What makes an antibody bind a bacterial MerR family regulator better?

The target is a MerR family transcriptional regulator from Bacteria: MSVIVKKLYYSISEVCEMTQLKQYVLRYWENEFDILQPSKNRSGNRIYTKEDIENILVIKRLLYDEKYTIEGAKKVLSEEESHATIQTETDTIQLFREIKSDIMSIIKDLK
The starting antibody Fv, with residues counted straight along each chain: VH: DVKLVESGGGLVKLGGSLKLSCAASGFLFGLRHMSWVRQTPEKRLELVATIFFIEDDTYHPDTMKGRFTISRDNAKNTLYLQMSSLKSEDTALYYCARIVIGRHRVMDYWGQGTTLTVSS VL: DVVMTQTPLSLPVSLGDPASISCRSSQSLLDIYGDNALHWYLQKPGQSPKLLIYKASTRASGVPDKFSGSGSGTDFTLKISRVEAEDQGVYFCSQSLGDDYTFGGGTKLEIK

Predicted starting complex, target first:
């Protein structure tokens, strides 16, 4: 199900319904993931933008579909962000992708 | 190594159609927003279209809407641009660009481009 | 539409001199997180654009500290402390506040 974002800002309850996540999961991810830092309104309530929802869905795919640990997902997200302008890739990043691919293949074979 | 390789450009007559491709490798393609950006003969850069991480969500500027369609095939790691009703002002070098994951829609990697020339 | 205006359009510089490029937007690029959605790209001769600075002042990975970005809201500046031959090319500012990313007209930096 695609999440179509039609408002400027969403409440945590709306985001949970749209993403099929519990509030405590989102709050936990805010503490763990630098890319998920929603703003707060004047009353101190979290507000989420389209970009925040997209980042939640990236995290969800990494943890639930790709089966990364939280630390593994943090490393992937950190490396993806740091790729910004250097169009020569470090050996470390390429090795990480190869390891991830191998691990995912092994996991699929065991199921 | 991150690679973006555009192809499918060429010479096309006014009103014609063409489909561009961008082959991607070296990164998690299915997690990335991707864009087509063109550079006119005057060297101006213009967004053509964006396809978001969620494949059914796209953006086309009003001047491109209805004539150009961005799409992707995540199994093939390939981005596409279907162009139709081509005009002389569509003559440009077309780049495939990768967008950073996060809140800032920044194009962190650009391919080398493929040239479209629209002739009368 | 957010209009991006760069000045100057052409910037001849003596080798080793500093350079400064201005970018102005038709509306504030400051988002609700306090970040400016303003980015700088360099297109060297015969190459595609490459990201230089994002969020107005953050250097992309591998970009030397002779490049610095500043500004907020509508007025932004890119500075190069000492220009070298490899710094020649066209510098573009860009905004990404919404979905309609727009670019400045470019500034061509050349060694005179």
Both the structures and the outcomes below are computed, not measured: complexes were modelled, and those models were scored to predict binding.

1. The first design combined three heavy-chain substitutions, I54->P/D57->N/R103->Y. In the starting antibody, heavy I54 (CDR-H2) packed against target L57, heavy D57 had no lasting contact, and heavy R103 (CDR-H3) came only marginally near target I35, Q37, E51, D52 and N55. Predicted affinity increased, so this design became the incumbent. Heavy P54 kept the L57 contact and N57 still touched nothing steadily. The Y103 side chain now hydrogen-bonded to the backbone of I35 and Q37 and to D52, and packed on I35, Q37, E51 and D52, while the backbone hydrogen bond from heavy G30 to R61 was lost. Tyrosine offers both an aromatic face and a polar hydroxyl, which may suit this mixed surface, but the three changes were not separated.

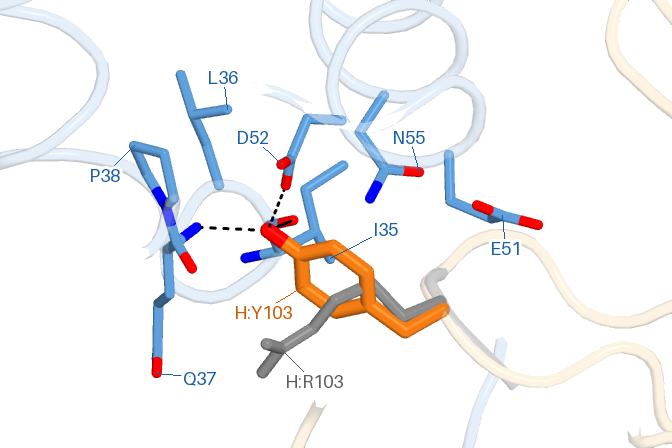
Close-up of heavy R103->Y, with the old side chain in gray, the new one in orange and target residues including I35, Q37, E51 and D52 in blue. Each close-up shows one of several predicted models, with close polar atoms joined by dashes; the discussion ignores those that don't recur across predictions.

2. Next, heavy Y103->R was tried alone on the incumbent, putting arginine back in place of the tyrosine and its contacts with I35, Q37, E51 and D52. Predicted affinity was essentially unchanged, and the incumbent stayed. R103 kept only a side-chain hydrogen bond to the backbone of Q37, but the pose shifted and other contacts appeared: a backbone hydrogen bond from heavy G102 to N55, heavy R105 against E51, and light Y33 against P38. These may have compensated. The result also means that the gain in design 1 cannot simply be credited to Y103.

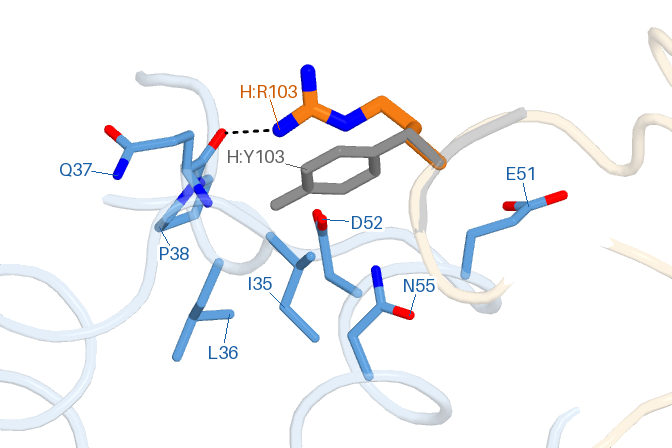
Close-up of heavy Y103->R, with target residues including I35, Q37, E51 and D52.

3. The third design changed light R59->F in CDR-L2, where the arginine had no lasting contact with the target. Predicted affinity held level, and the incumbent was kept. F59 made no steady contact either, so the likely reason is that this position sits outside the working interface.

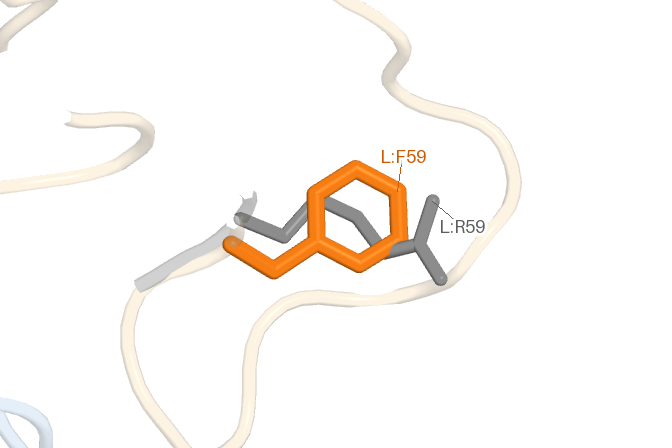
Close-up of light R59->F, with no target residue close enough to be drawn.

4. Light Y33->V replaced a CDR-L1 tyrosine that hydrogen-bonded to target T49. Predicted affinity decreased, and the incumbent stayed in place. V33 merely came near S39 and T49. The pose moved as well: heavy Y103 no longer packed on I35 and Q37, although heavy G102 gained a backbone hydrogen bond to N55 and light I32 packed on L8. A valine side chain cannot hydrogen-bond, which probably explains at least part of the loss.

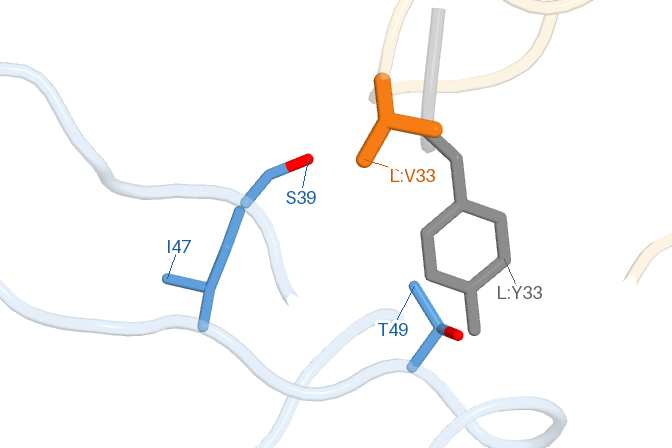
Close-up of light Y33->V, the old binder laid onto the new pose, with target S39, I47 and T49.

5. This design carried heavy R32->K/I101->M/G102->L. In the incumbent, R32 (CDR-H1) formed a salt bridge with target E80, I101 (CDR-H3) packed on V58 and L77, and G102 sat loosely near N55. Predicted affinity decreased sharply, so nothing was carried forward. The model gave no pose reliable enough for reading the new contacts. Lysine keeps the positive charge and methionine stays hydrophobic, so the added bulk at G102 is one suspect, but the bundle does not isolate it.

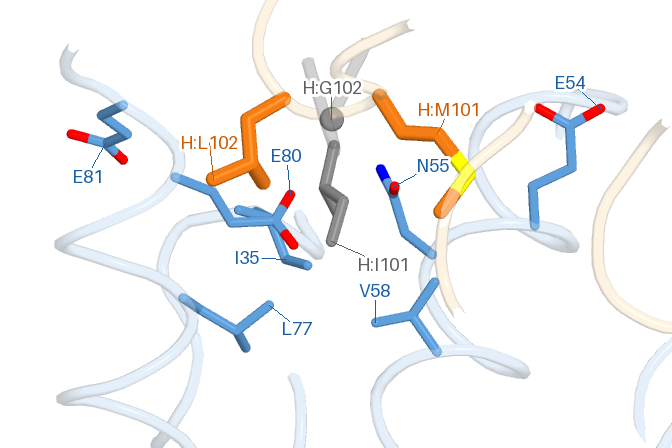
Close-up of heavy I101->M/G102->L, with target residues including N55, V58, L77 and E80.

6. Three CDR-H3 substitutions came together here, heavy R98->I/G102->S/Y103->I. R98 had been loosely near target E80 and H83, G102 near N55, and Y103 held its hydrogen bonds to D52 and the backbone of I35 and Q37. Again there was a large drop in predicted affinity, and the incumbent survived. No trustworthy pose came out, so the new contacts are unknown. Isoleucine can replace neither the charge of arginine nor the hydrogen bonding of tyrosine, which may have hurt, though no single change can be blamed.

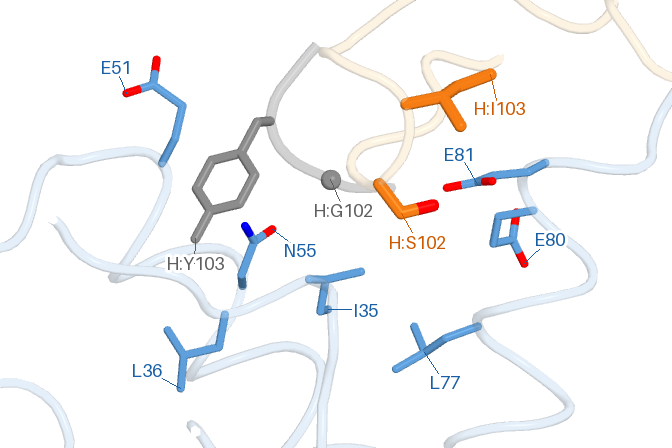
Close-up of heavy Y103->I/G102->S, the variant laid onto the earlier design's pose, with target residues including I35, E51, N55 and E80.

7. Light I32->S swapped a hydrophobic CDR-L1 residue for a small polar one. The isoleucine had only grazed target Y9 and T49. Predicted affinity was about the same, and the incumbent remained. S32 stayed loosely near Y9, while the shifted pose gained a hydrogen bond from light Y33 to D52 and a backbone one from heavy G102 to N55. With so little contact at position 32, there was probably little to lose.

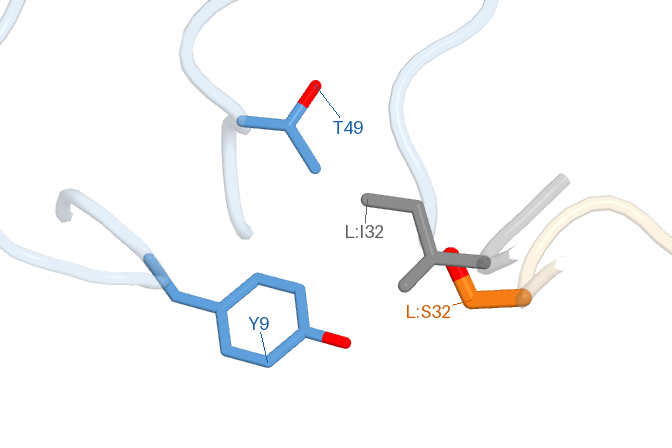
Close-up of light I32->S, with target Y9 and T49.

8. A single substitution, heavy L31->D, tested the CDR-H1 leucine that packed on target R61 and L62. Predicted affinity fell heavily, and the incumbent was retained. The contacts of D31 could not be read with confidence. An acidic residue might have been expected to attract R61, so the likelier reading is that losing the hydrophobic side chain beside L62 cost more.

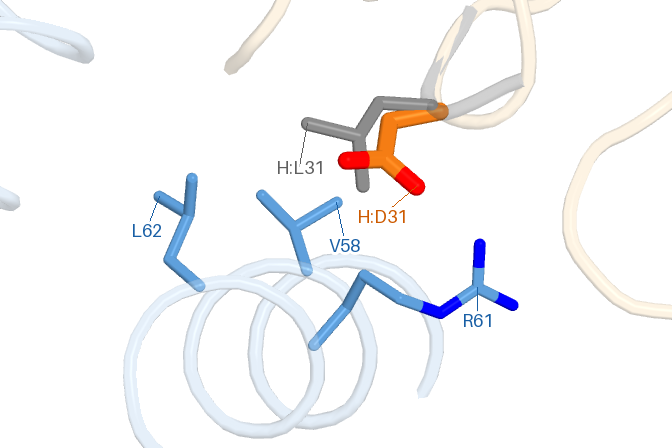
Close-up of heavy L31->D, the variant laid onto the earlier design's pose, with target V58, R61 and L62.

9. Heavy G30->L/P54->G/D108->S touched three loops. G30 lay loosely near target R61, P54 packed on L57, and D108 had no stable partner. The prediction was much weaker affinity, and the substitutions were dropped. The modelled pose was too uncertain to show what replaced the old contacts. Glycine has no side chain to cover L57, which is one possible cause among three.

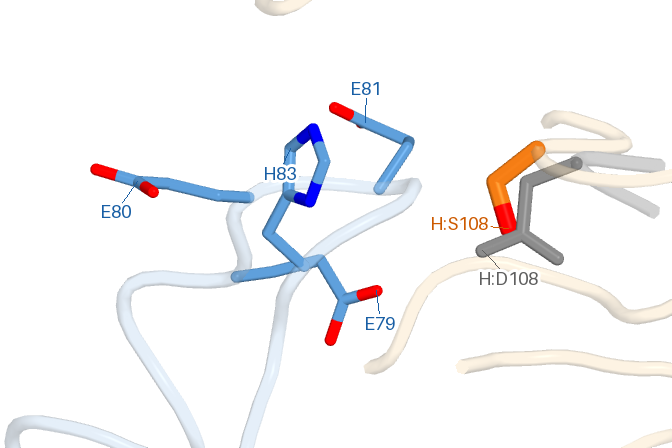
Close-up of heavy D108->S, with target E79, E80, E81 and H83.

10. Here heavy L31->G/R98->V was joined by light D99->V. L31 packed on target R61 and L62, R98 was loosely near E80 and H83, and light D99 (CDR-L3) formed a salt bridge with K50. Predicted affinity dropped by a large margin, leaving the incumbent unchanged. Once more, no dependable pose was available. The loss fits the poor result of L31->D alone, but removing two charged side chains could also have contributed.

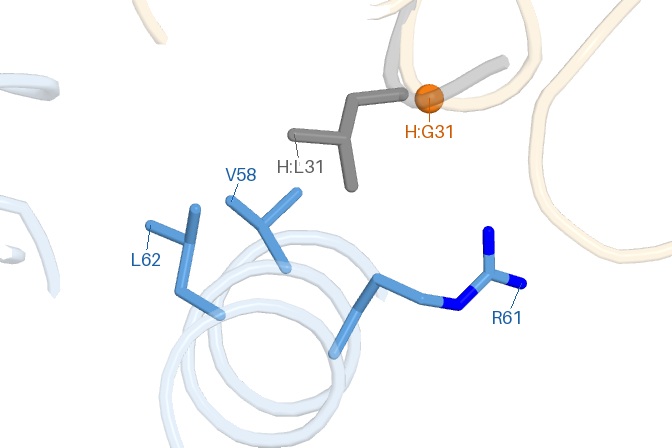
Close-up of heavy L31->G, the variant laid onto the earlier design's pose, with target V58, R61 and L62.

11. Light I32->T returned to the CDR-L1 position that only skimmed target Y9 and T49. Predicted affinity did not change appreciably, and the incumbent stayed. T32 lay loosely near Y9 and S39 in a slightly different pose. As with serine, the weak contact probably makes this position tolerant.

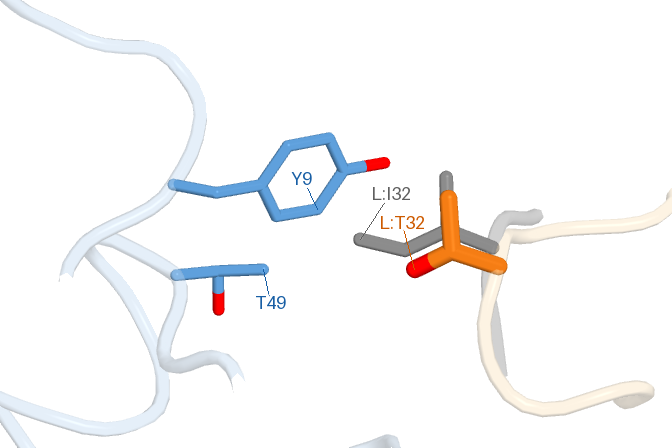
Close-up of light I32->T, with target Y9 and T49.

12. Heavy I101->W enlarged the CDR-H3 side chain that packed on target V58 and L77. Predicted affinity increased, and W101 was carried forward in a new incumbent. The tryptophan packed on V58, V76 and L77 after a shift in pose. Its larger aromatic surface probably covers this hydrophobic patch more fully.

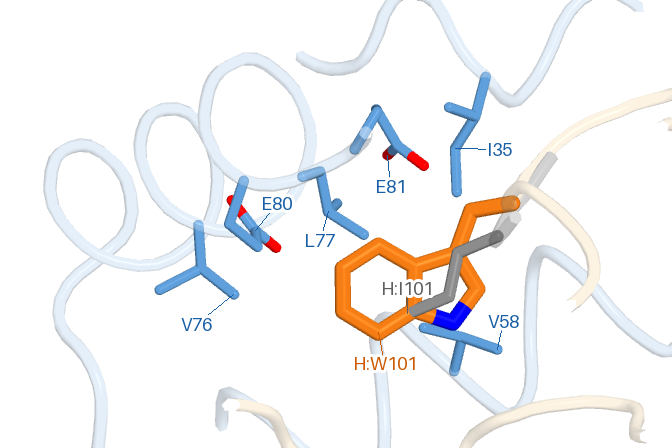
Close-up of heavy I101->W, with target residues including V58, V76 and L77.

13. Light D100->N, in CDR-L3, was then added to the W101 design. The aspartate had no lasting contact with the target. Predicted affinity increased again, making this the incumbent. N100 had no steady contact either, though the pose shifted. The substitution removes a negative charge, but the contacts do not explain the gain.

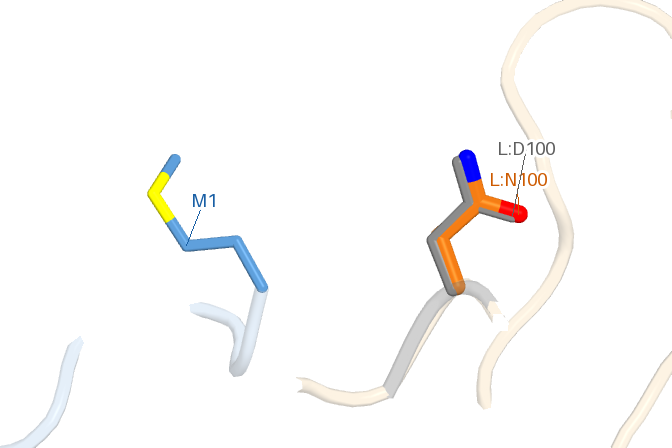
Close-up of light D100->N, the old binder laid onto the new pose, with target M1.

14. The last design combined heavy R32->H/H33->N/Y103->R. In the incumbent, R32 formed a salt bridge with target E79, H33 hydrogen-bonded to and packed on E54, and Y103 hydrogen-bonded to D52 and the backbone of I35 and Q37 while packing on Q37, E51 and D52. Predicted affinity decreased greatly, and the incumbent stood. H32 had no stable contact, N33 kept only the hydrogen bond to E54, and R103 kept one to the backbone of Q37. Light Y33 lost its hydrogen bond to E51 but packed on P38, heavy R105 packed on E51, and heavy G102 gained a backbone hydrogen bond to N55. Because Y103->R alone had been neutral in an earlier incumbent, the losses at R32 and H33 are the likelier cause, though they were not separated.

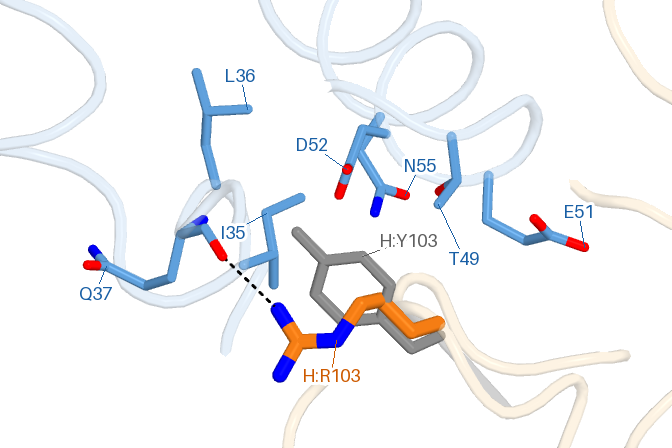
Close-up of heavy Y103->R, with target residues including Q37, E51, D52 and N55.

The overall best was the design from paragraph 13, with predicted affinity far above the start and a moderately confident modelled interface: VH: DVKLVESGGGLVKLGGSLKLSCAASGFLFGLRHMSWVRQTPEKRLELVATIFFPEDNTYHPDTMKGRFTISRDNAKNTLYLQMSSLKSEDTALYYCARIVWGYHRVMDYWGQGTTLTVSS VL: DVVMTQTPLSLPVSLGDPASISCRSSQSLLDIYGDNALHWYLQKPGQSPKLLIYKASTRASGVPDKFSGSGSGTDFTLKISRVEAEDQGVYFCSQSLGDNYTFGGGTKLEIK

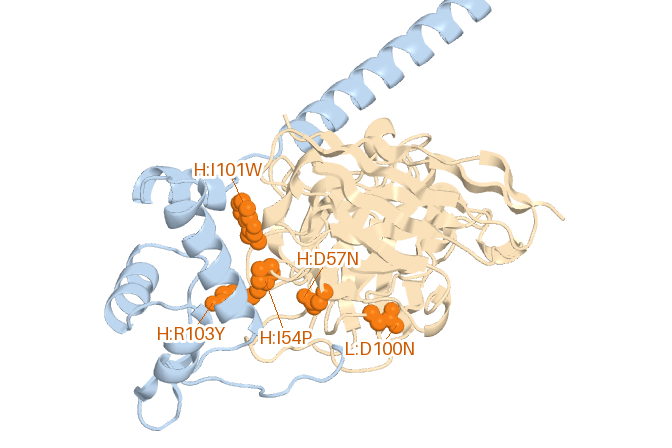
The whole final complex, target pale blue and binder pale orange, with the side chains that differ from the start as orange spheres.

What this target wants, as far as the predictions favor anything, is a hydrophobic core ringed by positive and polar groups. Heavy 101 should be large and aromatic, to cover target V58, V76 and L77. Heavy 31 should stay hydrophobic against R61 and L62; aspartate there was strongly disfavored on its own. Heavy F53 and P54 continue that surface over L57. Around it, target acids favor keeping heavy R32 and R98 near E79, R105 near E51 and E54, and H33 on E54, though substitutions at 32, 33 and 98 were tried only in bundles. Light 33 favors tyrosine, which can hydrogen-bond to T49 and E51. Heavy 103 can be tyrosine or, judging by one neutral test, arginine; isoleucine appeared only in a failed bundle. Light 32 and 59 look tolerant, so they offer little leverage. The main things to avoid are an acidic residue at heavy 31, valine at light 33, and changing several contacting CDR-H1 or CDR-H3 residues at once.